# Interface substitutions in a nanobody against a Pseudomonadaceae DNA-binding protein

The starting design was a 121-residue nanobody (VHH) modelled against a DNA-binding protein from Pseudomonadaceae, possibly a single domain of it. All structures and binding effects described here were predicted computationally, not measured in a laboratory.

Target sequence: MQTAGDRARAFIKRLGPEKASELGGGNHDRWRSVSKGAVRVSTEEIDVLVKAYPQYAFWLACGQIAPEIGQTSPAYDDTHPDLSPSSAE

Starting nanobody: EVQLLESGGGLVQPGGSLRLSCAASGFTVSDYFMSWVRQAPGKGPEWVSGILAIDGSTYYADSVKGRFTISRDNSKNTLYLQMNSLRAEDTAVYYCARAKEKHLAGRLAYRGQGTLVTVSS

Residues were numbered sequentially along each chain, without an antibody numbering scheme. In the nanobody's CDR3, Leu104 nestled among target Phe11, Arg14, Leu15 and Tyr53, while Gly106, Arg107 and Leu108 ran along the target loop around Asp82. Phe33 of CDR1 and Tyr59 of CDR2 met target Asp78, and framework residues Val37, Pro45 and Trp47 covered target Leu83. Each mutant was made from the best design so far, called the template.

## Tyr59Asn and Leu104Arg

Tyr59Asn with Leu104Arg was predicted to bind worse than the starting design. Tyr59 had hydrogen-bonded to target Asp78 and rested against Thr79, and Leu104 had occupied the largely hydrophobic patch around target Phe11. The mutant could not be placed reliably, but asparagine may have been too short, and arginine may have been repelled by target Arg14.

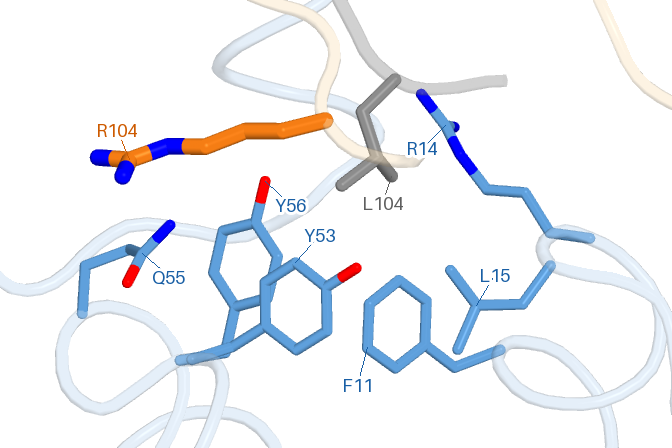
Leu104Arg beside target Phe11, Arg14, Leu15 and Tyr53, with the old side chain gray, the new one orange and target residues blue. Here and below, any dashes link polar atoms that lie close in one sampled model; the text follows the consensus of the predictions, so the two can differ.

## Ile54Glu and Ala105Ile

Combining Ile54Glu in CDR2 with Ala105Ile in CDR3 was computed to be unfavorable. Ile54 had leaned on target Arg14, and Ala105 on target Asp77. A branched side chain might not have fitted where a methyl group had sat, although the new binding geometry was uncertain.

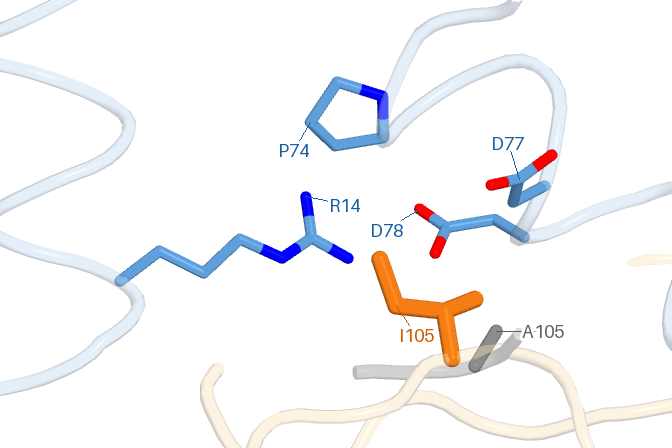
Ala105Ile near target Arg14, Pro74, Asp77 and Asp78.

## Arg107His and Leu108Arg

The Arg107His and Leu108Arg mutant ranked worse than the template. Arg107 had formed a salt bridge with target Asp82, while Leu108 had lain against target Pro81 and Leu83. No dependable model emerged, but burying a charge against those nonpolar residues was a plausible cost.

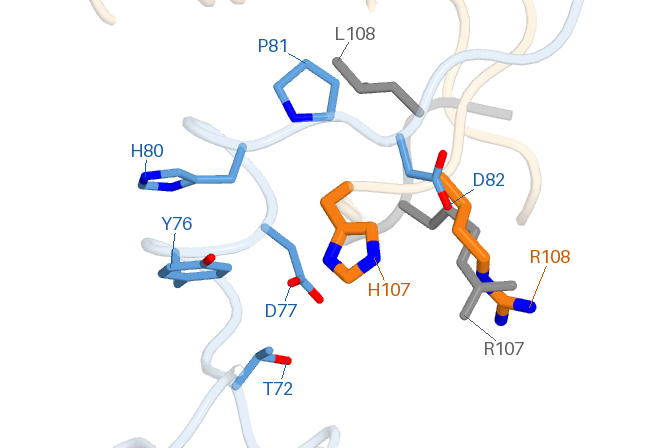
Arg107His and Leu108Arg near target His80, Pro81 and Asp82, with the old binder laid onto the new pose.

## Leu104Tyr and Arg107Asn

Leu104Tyr and Arg107Asn together were expected to reduce affinity. Tyrosine may have been too bulky for leucine's site between target Phe11 and Tyr53, and neutral asparagine could not form a salt bridge with Asp82. The modelled arrangement was too doubtful to confirm either cause.

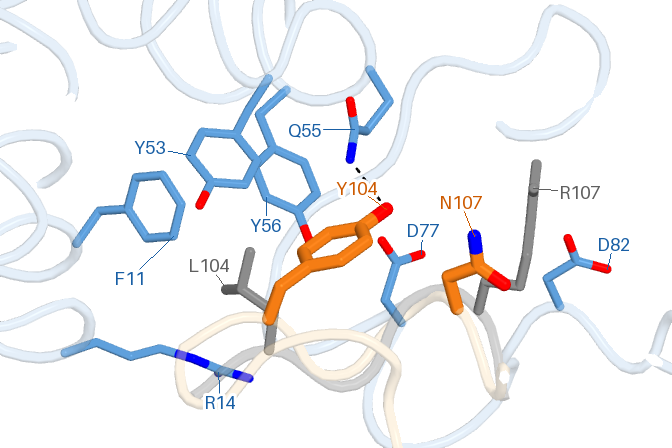
Leu104Tyr and Arg107Asn with target Phe11, Arg14, Tyr53 and Asp82.

## Leu52Asn, Ala105Gly and Arg107Lys

Leu52Asn, Ala105Gly and Arg107Lys were predicted to be tolerated, leaving the template unchanged. In CDR2, Asn52 gave up leucine's packing against target Arg14 and only grazed Asp78. Gly105 and Lys107 kept faint contact with target Asp77 and Asp82, respectively, and Leu108 lost its packing against target Leu83. A new backbone hydrogen bond between Gly106 and target Asp77 may have offset these losses.

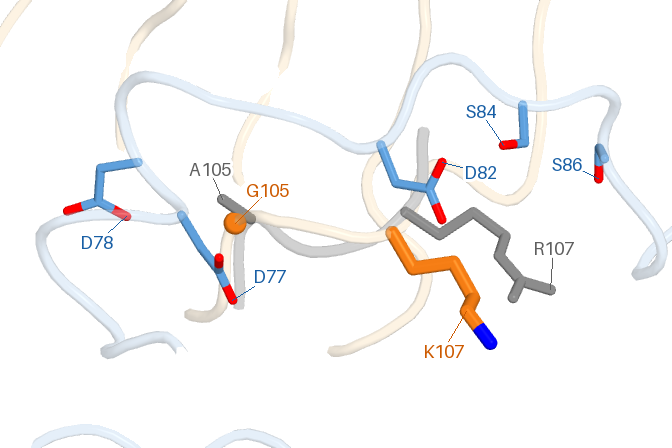
Arg107Lys and Ala105Gly near target Asp77, Asp78 and Asp82.

## His103Gln and Arg107Ala

With His103Gln and Arg107Ala, the design ranked about the same and was not carried forward. His103 of CDR3 had rested on target Leu15, and the mutant's own contacts were uncertain. Because alanine cannot pair with target Asp82 as arginine had, the result suggested that the salt bridge was dispensable.

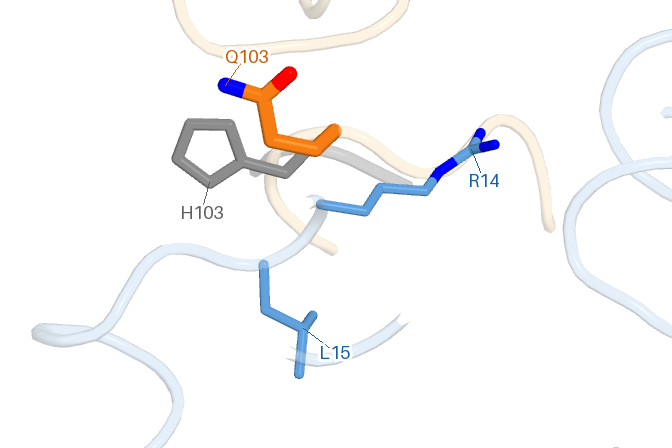
His103Gln beside target Arg14 and Leu15.

## Gly106Lys, Arg107His and Tyr110Phe

The CDR3 substitutions Gly106Lys, Arg107His and Tyr110Phe were predicted to be damaging. Gly106 had been hydrogen-bonded backbone to backbone with target Asp82, next to the Arg107 salt bridge, whereas Tyr110 had made no consistent contact. The changes may have disturbed this stretch of the loop, but no trustworthy structure showed how.

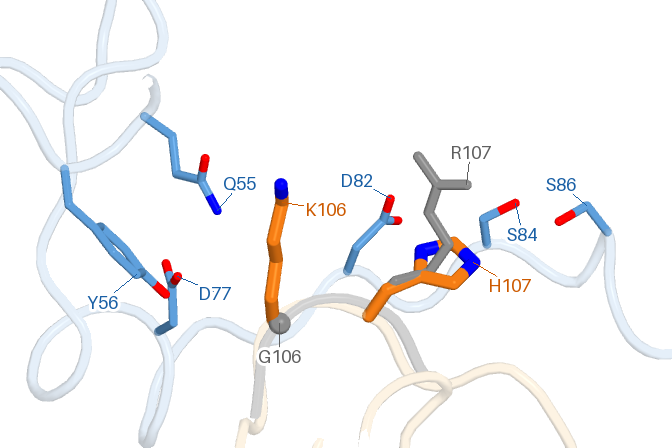
Gly106Lys and Arg107His near target Gln55, Tyr56, Asp77 and Asp82.

## Ile54Val, His103Asp and Leu108Asp

Lower affinity was expected from Ile54Val, His103Asp and Leu108Asp. Valine shortened a side chain that had reached target Arg14, and the aspartates replaced residues facing nonpolar target Leu15, Pro81 and Leu83. The binding mode was unresolved, but such surfaces would offer a carboxylate little in return for shedding water.

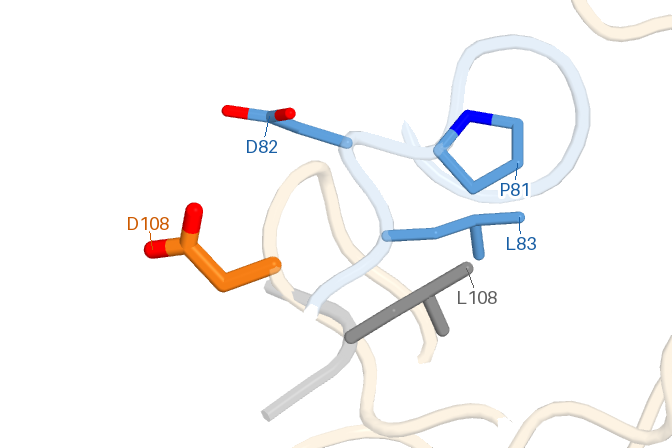
Leu108Asp with target Pro81, Asp82 and Leu83.

## Leu52Glu and Ala109Asn

Leu52Glu with Ala109Asn was computed to be roughly neutral, so the starting design remained the template. Glu52 kept the packing against target Arg14 and added a salt bridge to it, while Asn109 in CDR3 only brushed target Ser86, as alanine had. The new ion pair perhaps did no more than repay its desolvation cost.

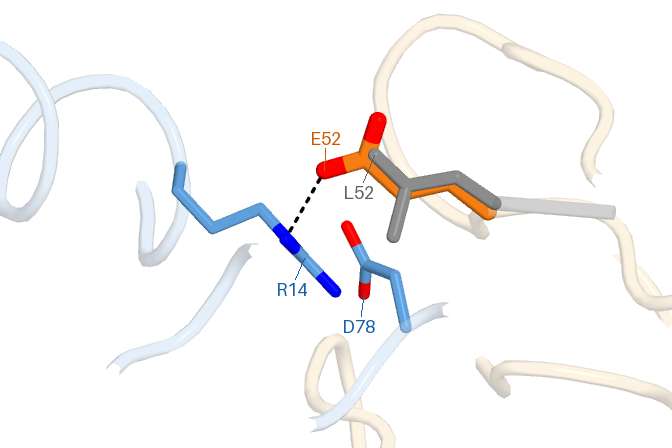
Leu52Glu beside target Arg14 and Asp78.

## Phe33Tyr and Leu52Ile

The Phe33Tyr and Leu52Ile mutant was predicted to bind far better and became the template. Tyr33 preserved the ring's packing against target Asp78 and Pro81 and added a hydrogen bond to the Asp78 backbone. Ile52 lay against target Asp78 instead of Arg14, and Arg107 gained a salt bridge with target Glu89. Adding a hydroxyl to an already seated ring was a plausible source of the gain, although neither substitution was tested alone.

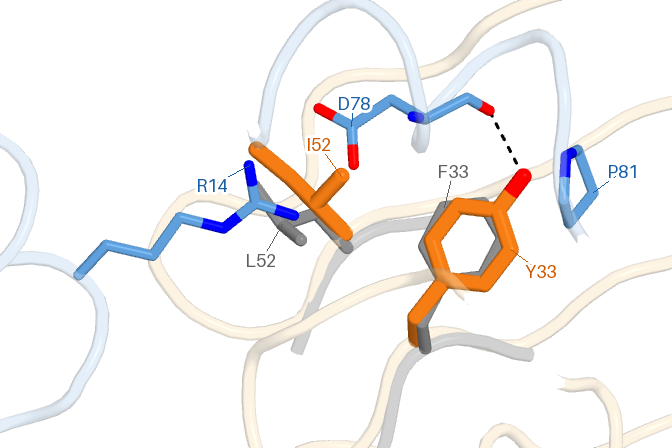
Phe33Tyr and Leu52Ile with target Arg14, Asp78 and Pro81.

## Ile54Asp, Leu108Met and Ala109Asn

Ile54Asp, Leu108Met and Ala109Asn were together expected to enhance affinity, and all were carried into the template. Flexible, nonpolar Met108 retained leucine's packing against target Pro81 and Leu83 and its backbone hydrogen bond with Asp82. Asp54 scarcely reached target Arg14, and Asn109 had no persistent contact. Trp47 lost its packing against target Leu83, and Arg107 its bridge to target Glu89, so these contacts did not explain the improvement.

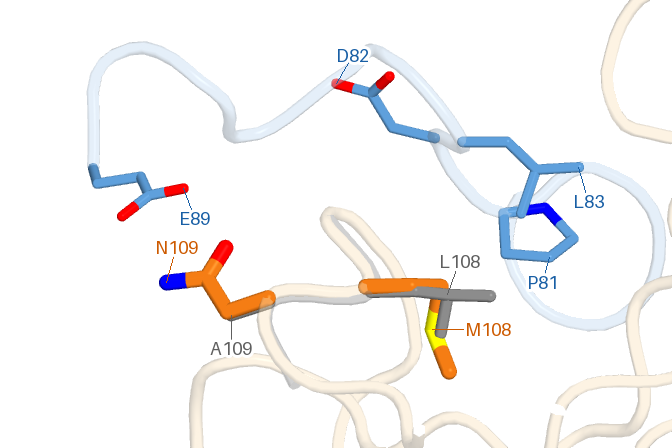
Leu108Met and Ala109Asn near target Pro81, Asp82, Leu83 and Glu89.

## Asp54Glu, Leu104Tyr and Arg107Tyr

Against the updated template, Asp54Glu, Leu104Tyr and Arg107Tyr ranked far worse. Asp54 had been peripheral, but Leu104 had filled the patch at target Phe11, and Arg107 had engaged target Asp82 and the Pro85 backbone. The new contacts could not be established, though crowding by Tyr104 would fit both mutants that carried it.

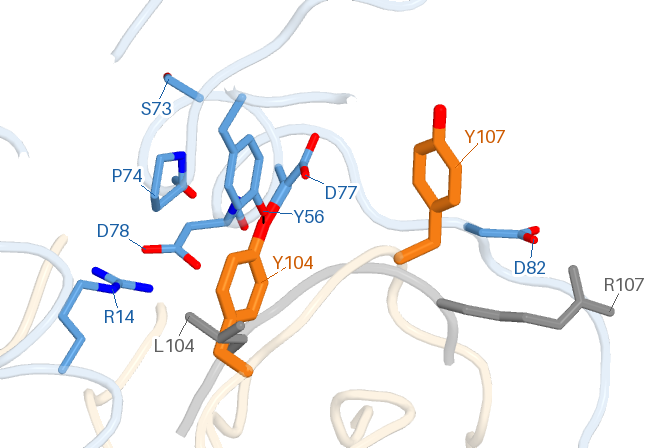
Leu104Tyr and Arg107Tyr near target Arg14, Tyr56, Asp77 and Asp82.

## Asp54Gln and Met108Phe

Asp54Gln with Met108Phe was computed to be strongly unfavorable. Phe108 still contacted target Pro81 and Leu83 but lacked the backbone hydrogen bond with Asp82, and Tyr33 no longer rested on target Pro81. New packing of Gln54 against target Arg14 and of Trp47 against target Leu83 did not compensate. The rigid ring may have pried the CDR3 backbone from the target loop.

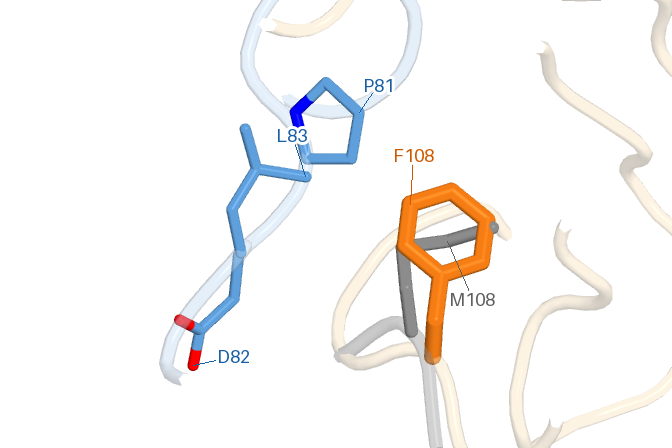
Met108Phe beside target Pro81, Asp82 and Leu83.

## Ile52Gln, Gly106Tyr and Arg107Met

Predicted binding was about unchanged by Ile52Gln, Gly106Tyr and Arg107Met, and the template was retained. Ile52 lay against target Arg14 in this template, whereas Gln52 hydrogen-bonded to both Arg14 and Asp78. Tyr106 kept the backbone bond with target Asp82 and reached Gln55. Elsewhere, Tyr59 regained a hydrogen bond to target Asp78, Trp47 met target Leu83, and Lys102 paired with target Glu18. These gains may have balanced the loss of arginine's polar bonds and of Tyr33's packing against target Pro81.

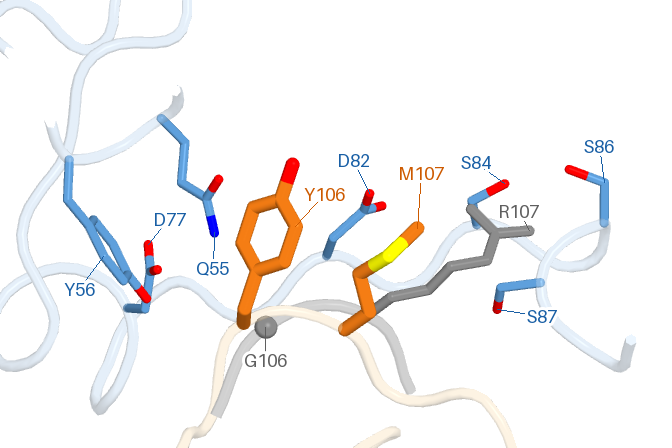
Gly106Tyr and Arg107Met near target Gln55, Tyr56, Asp77 and Asp82.

## His103Ser and Arg107Leu

His103Ser and Arg107Leu were expected to reduce affinity sharply. Ser103 kept histidine's backbone hydrogen bond to target Arg14 but not its packing against Leu15. Leu107 only skimmed target Asp82, without the salt bridge or the bond to Pro85, and the nanobody shifted position. Since other nonpolar residues had been tolerated at 107, the small serine may have contributed.

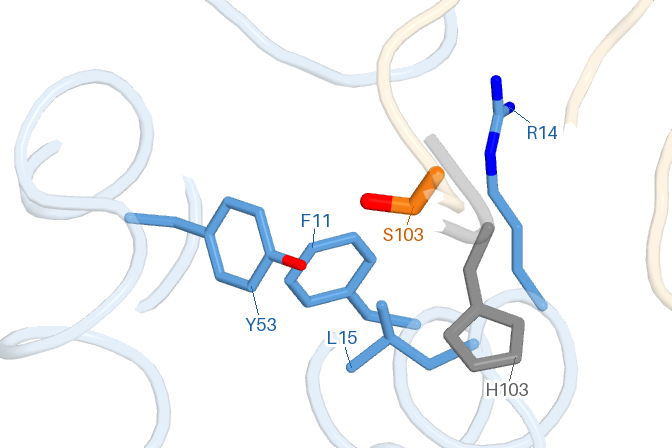
His103Ser near target Phe11, Arg14, Leu15 and Tyr53, with the old binder superposed on the new pose.

## His103Phe, Leu104Ser and Met108Tyr

The mutant carrying His103Phe, Leu104Ser and Met108Tyr was predicted to bind far worse. His103 and Leu104 had both covered target Leu15, and Met108 had lain against target Pro81 and Leu83. Although the new placement was unreliable, serine probably underfilled leucine's site, and Tyr108 may have been as awkward as phenylalanine there.

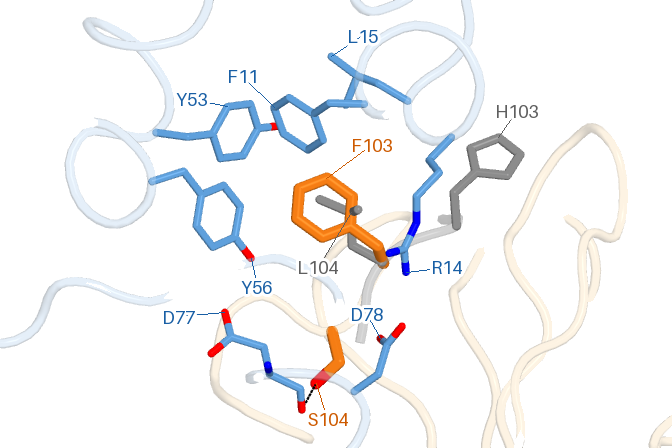
Leu104Ser and His103Phe with target Phe11, Arg14, Leu15 and Tyr53.

## Tyr33Lys, Ile52Met and Arg107Thr

Tyr33Lys, Ile52Met and Arg107Thr were predicted to be severely damaging. Lysine lacked the ring and hydroxyl with which Tyr33 had engaged target Asp78 and Pro81. Positions 52 and 107 had each accepted several side chains, making Tyr33Lys the likeliest cause, though no credible complex was available to check this.

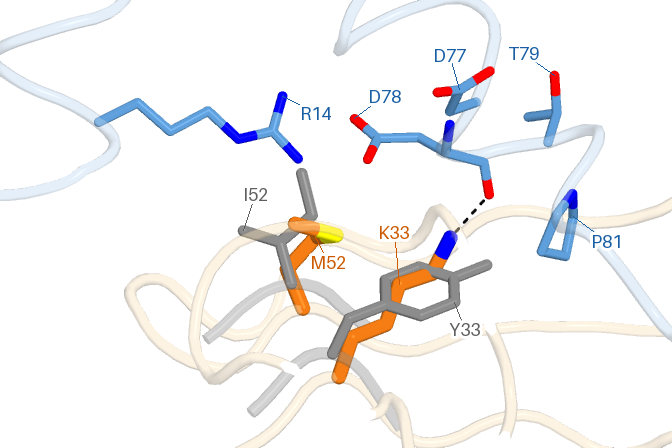
Tyr33Lys and Ile52Met near target Arg14, Asp78, Thr79 and Pro81.

## Leu104Asp and Arg107His

Leu104Asp paired with Arg107His ranked far worse than the template. A short, charged side chain replaced the leucine that had faced target Phe11 and Leu15, and histidine was unlikely to keep the bridge to Asp82. With the geometry in doubt, lost hydrophobic packing remained an inference.

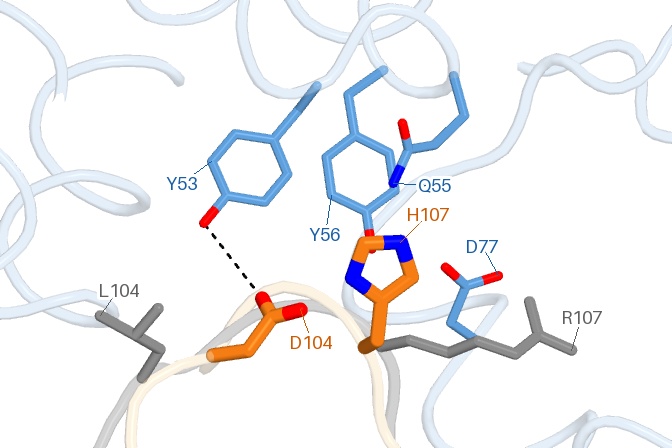
Leu104Asp and Arg107His near target Tyr53, Gln55, Tyr56 and Asp77, with the old binder overlaid on the new pose.

## His103Tyr, Leu104Ser and Arg107Lys

The combination of His103Tyr, Leu104Ser and Arg107Lys was computed to be highly unfavorable. Its interface could not be modelled with confidence. Lysine preserved the charge that had faced target Asp82 and had been tolerated earlier, which pointed to the loss of Leu104's packing or to the larger ring beside target Leu15.

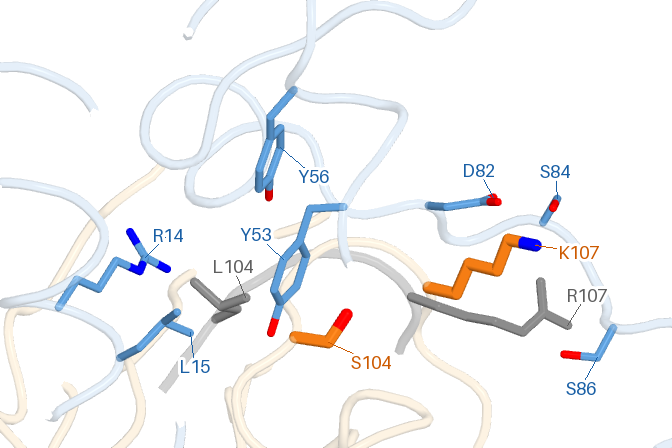
Leu104Ser and Arg107Lys near target Arg14, Leu15, Tyr53 and Asp82.

## The design with Phe33Tyr, Leu52Ile, Ile54Asp, Leu108Met and Ala109Asn

The best design overall carried these five substitutions and was predicted to bind far better than the start. Its interface was modelled with moderate confidence.

Final nanobody: EVQLLESGGGLVQPGGSLRLSCAASGFTVSDYYMSWVRQAPGKGPEWVSGIIADDGSTYYADSVKGRFTISRDNSKNTLYLQMNSLRAEDTAVYYCARAKEKHLAGRMNYRGQGTLVTVSS

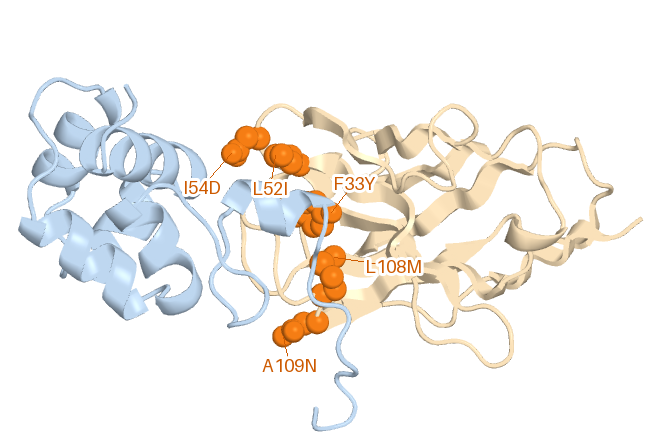
The whole final complex, with the target pale blue, the nanobody pale orange and side chains that differ from the start as orange spheres.

## What the predictions favored

The predictions favored an aliphatic anchor at nanobody position 104, where leucine met target Phe11, Arg14, Leu15 and Tyr53. Every mutant with a charged, small polar or aromatic residue there ranked lower, though each also carried other changes. Beside it, Glu101 hydrogen-bonded to target Tyr53, histidine or glutamine suited position 103, and small alanine or glycine suited 105.

Along target residues 78 to 83, the preferred features were tyrosine at nanobody position 33, combining packing with a hydrogen bond, and backbone pairing of positions 106 and 108 with Asp82. Methionine or leucine fitted at 108, whereas charged and aromatic residues there appeared only in poorer mutants. Nanobody Tyr59, Val37, Pro45 and Trp47 supplied the surrounding packing.

Positions 52 and 107 were more permissive, and salt bridges there were a poor guide to predicted affinity. Overall, the predictions favored keeping Tyr33, Leu104 and a nonpolar, nonaromatic residue at 108, while avoiding charge at these positions and bulk that could disrupt the backbone pairing with target Asp82.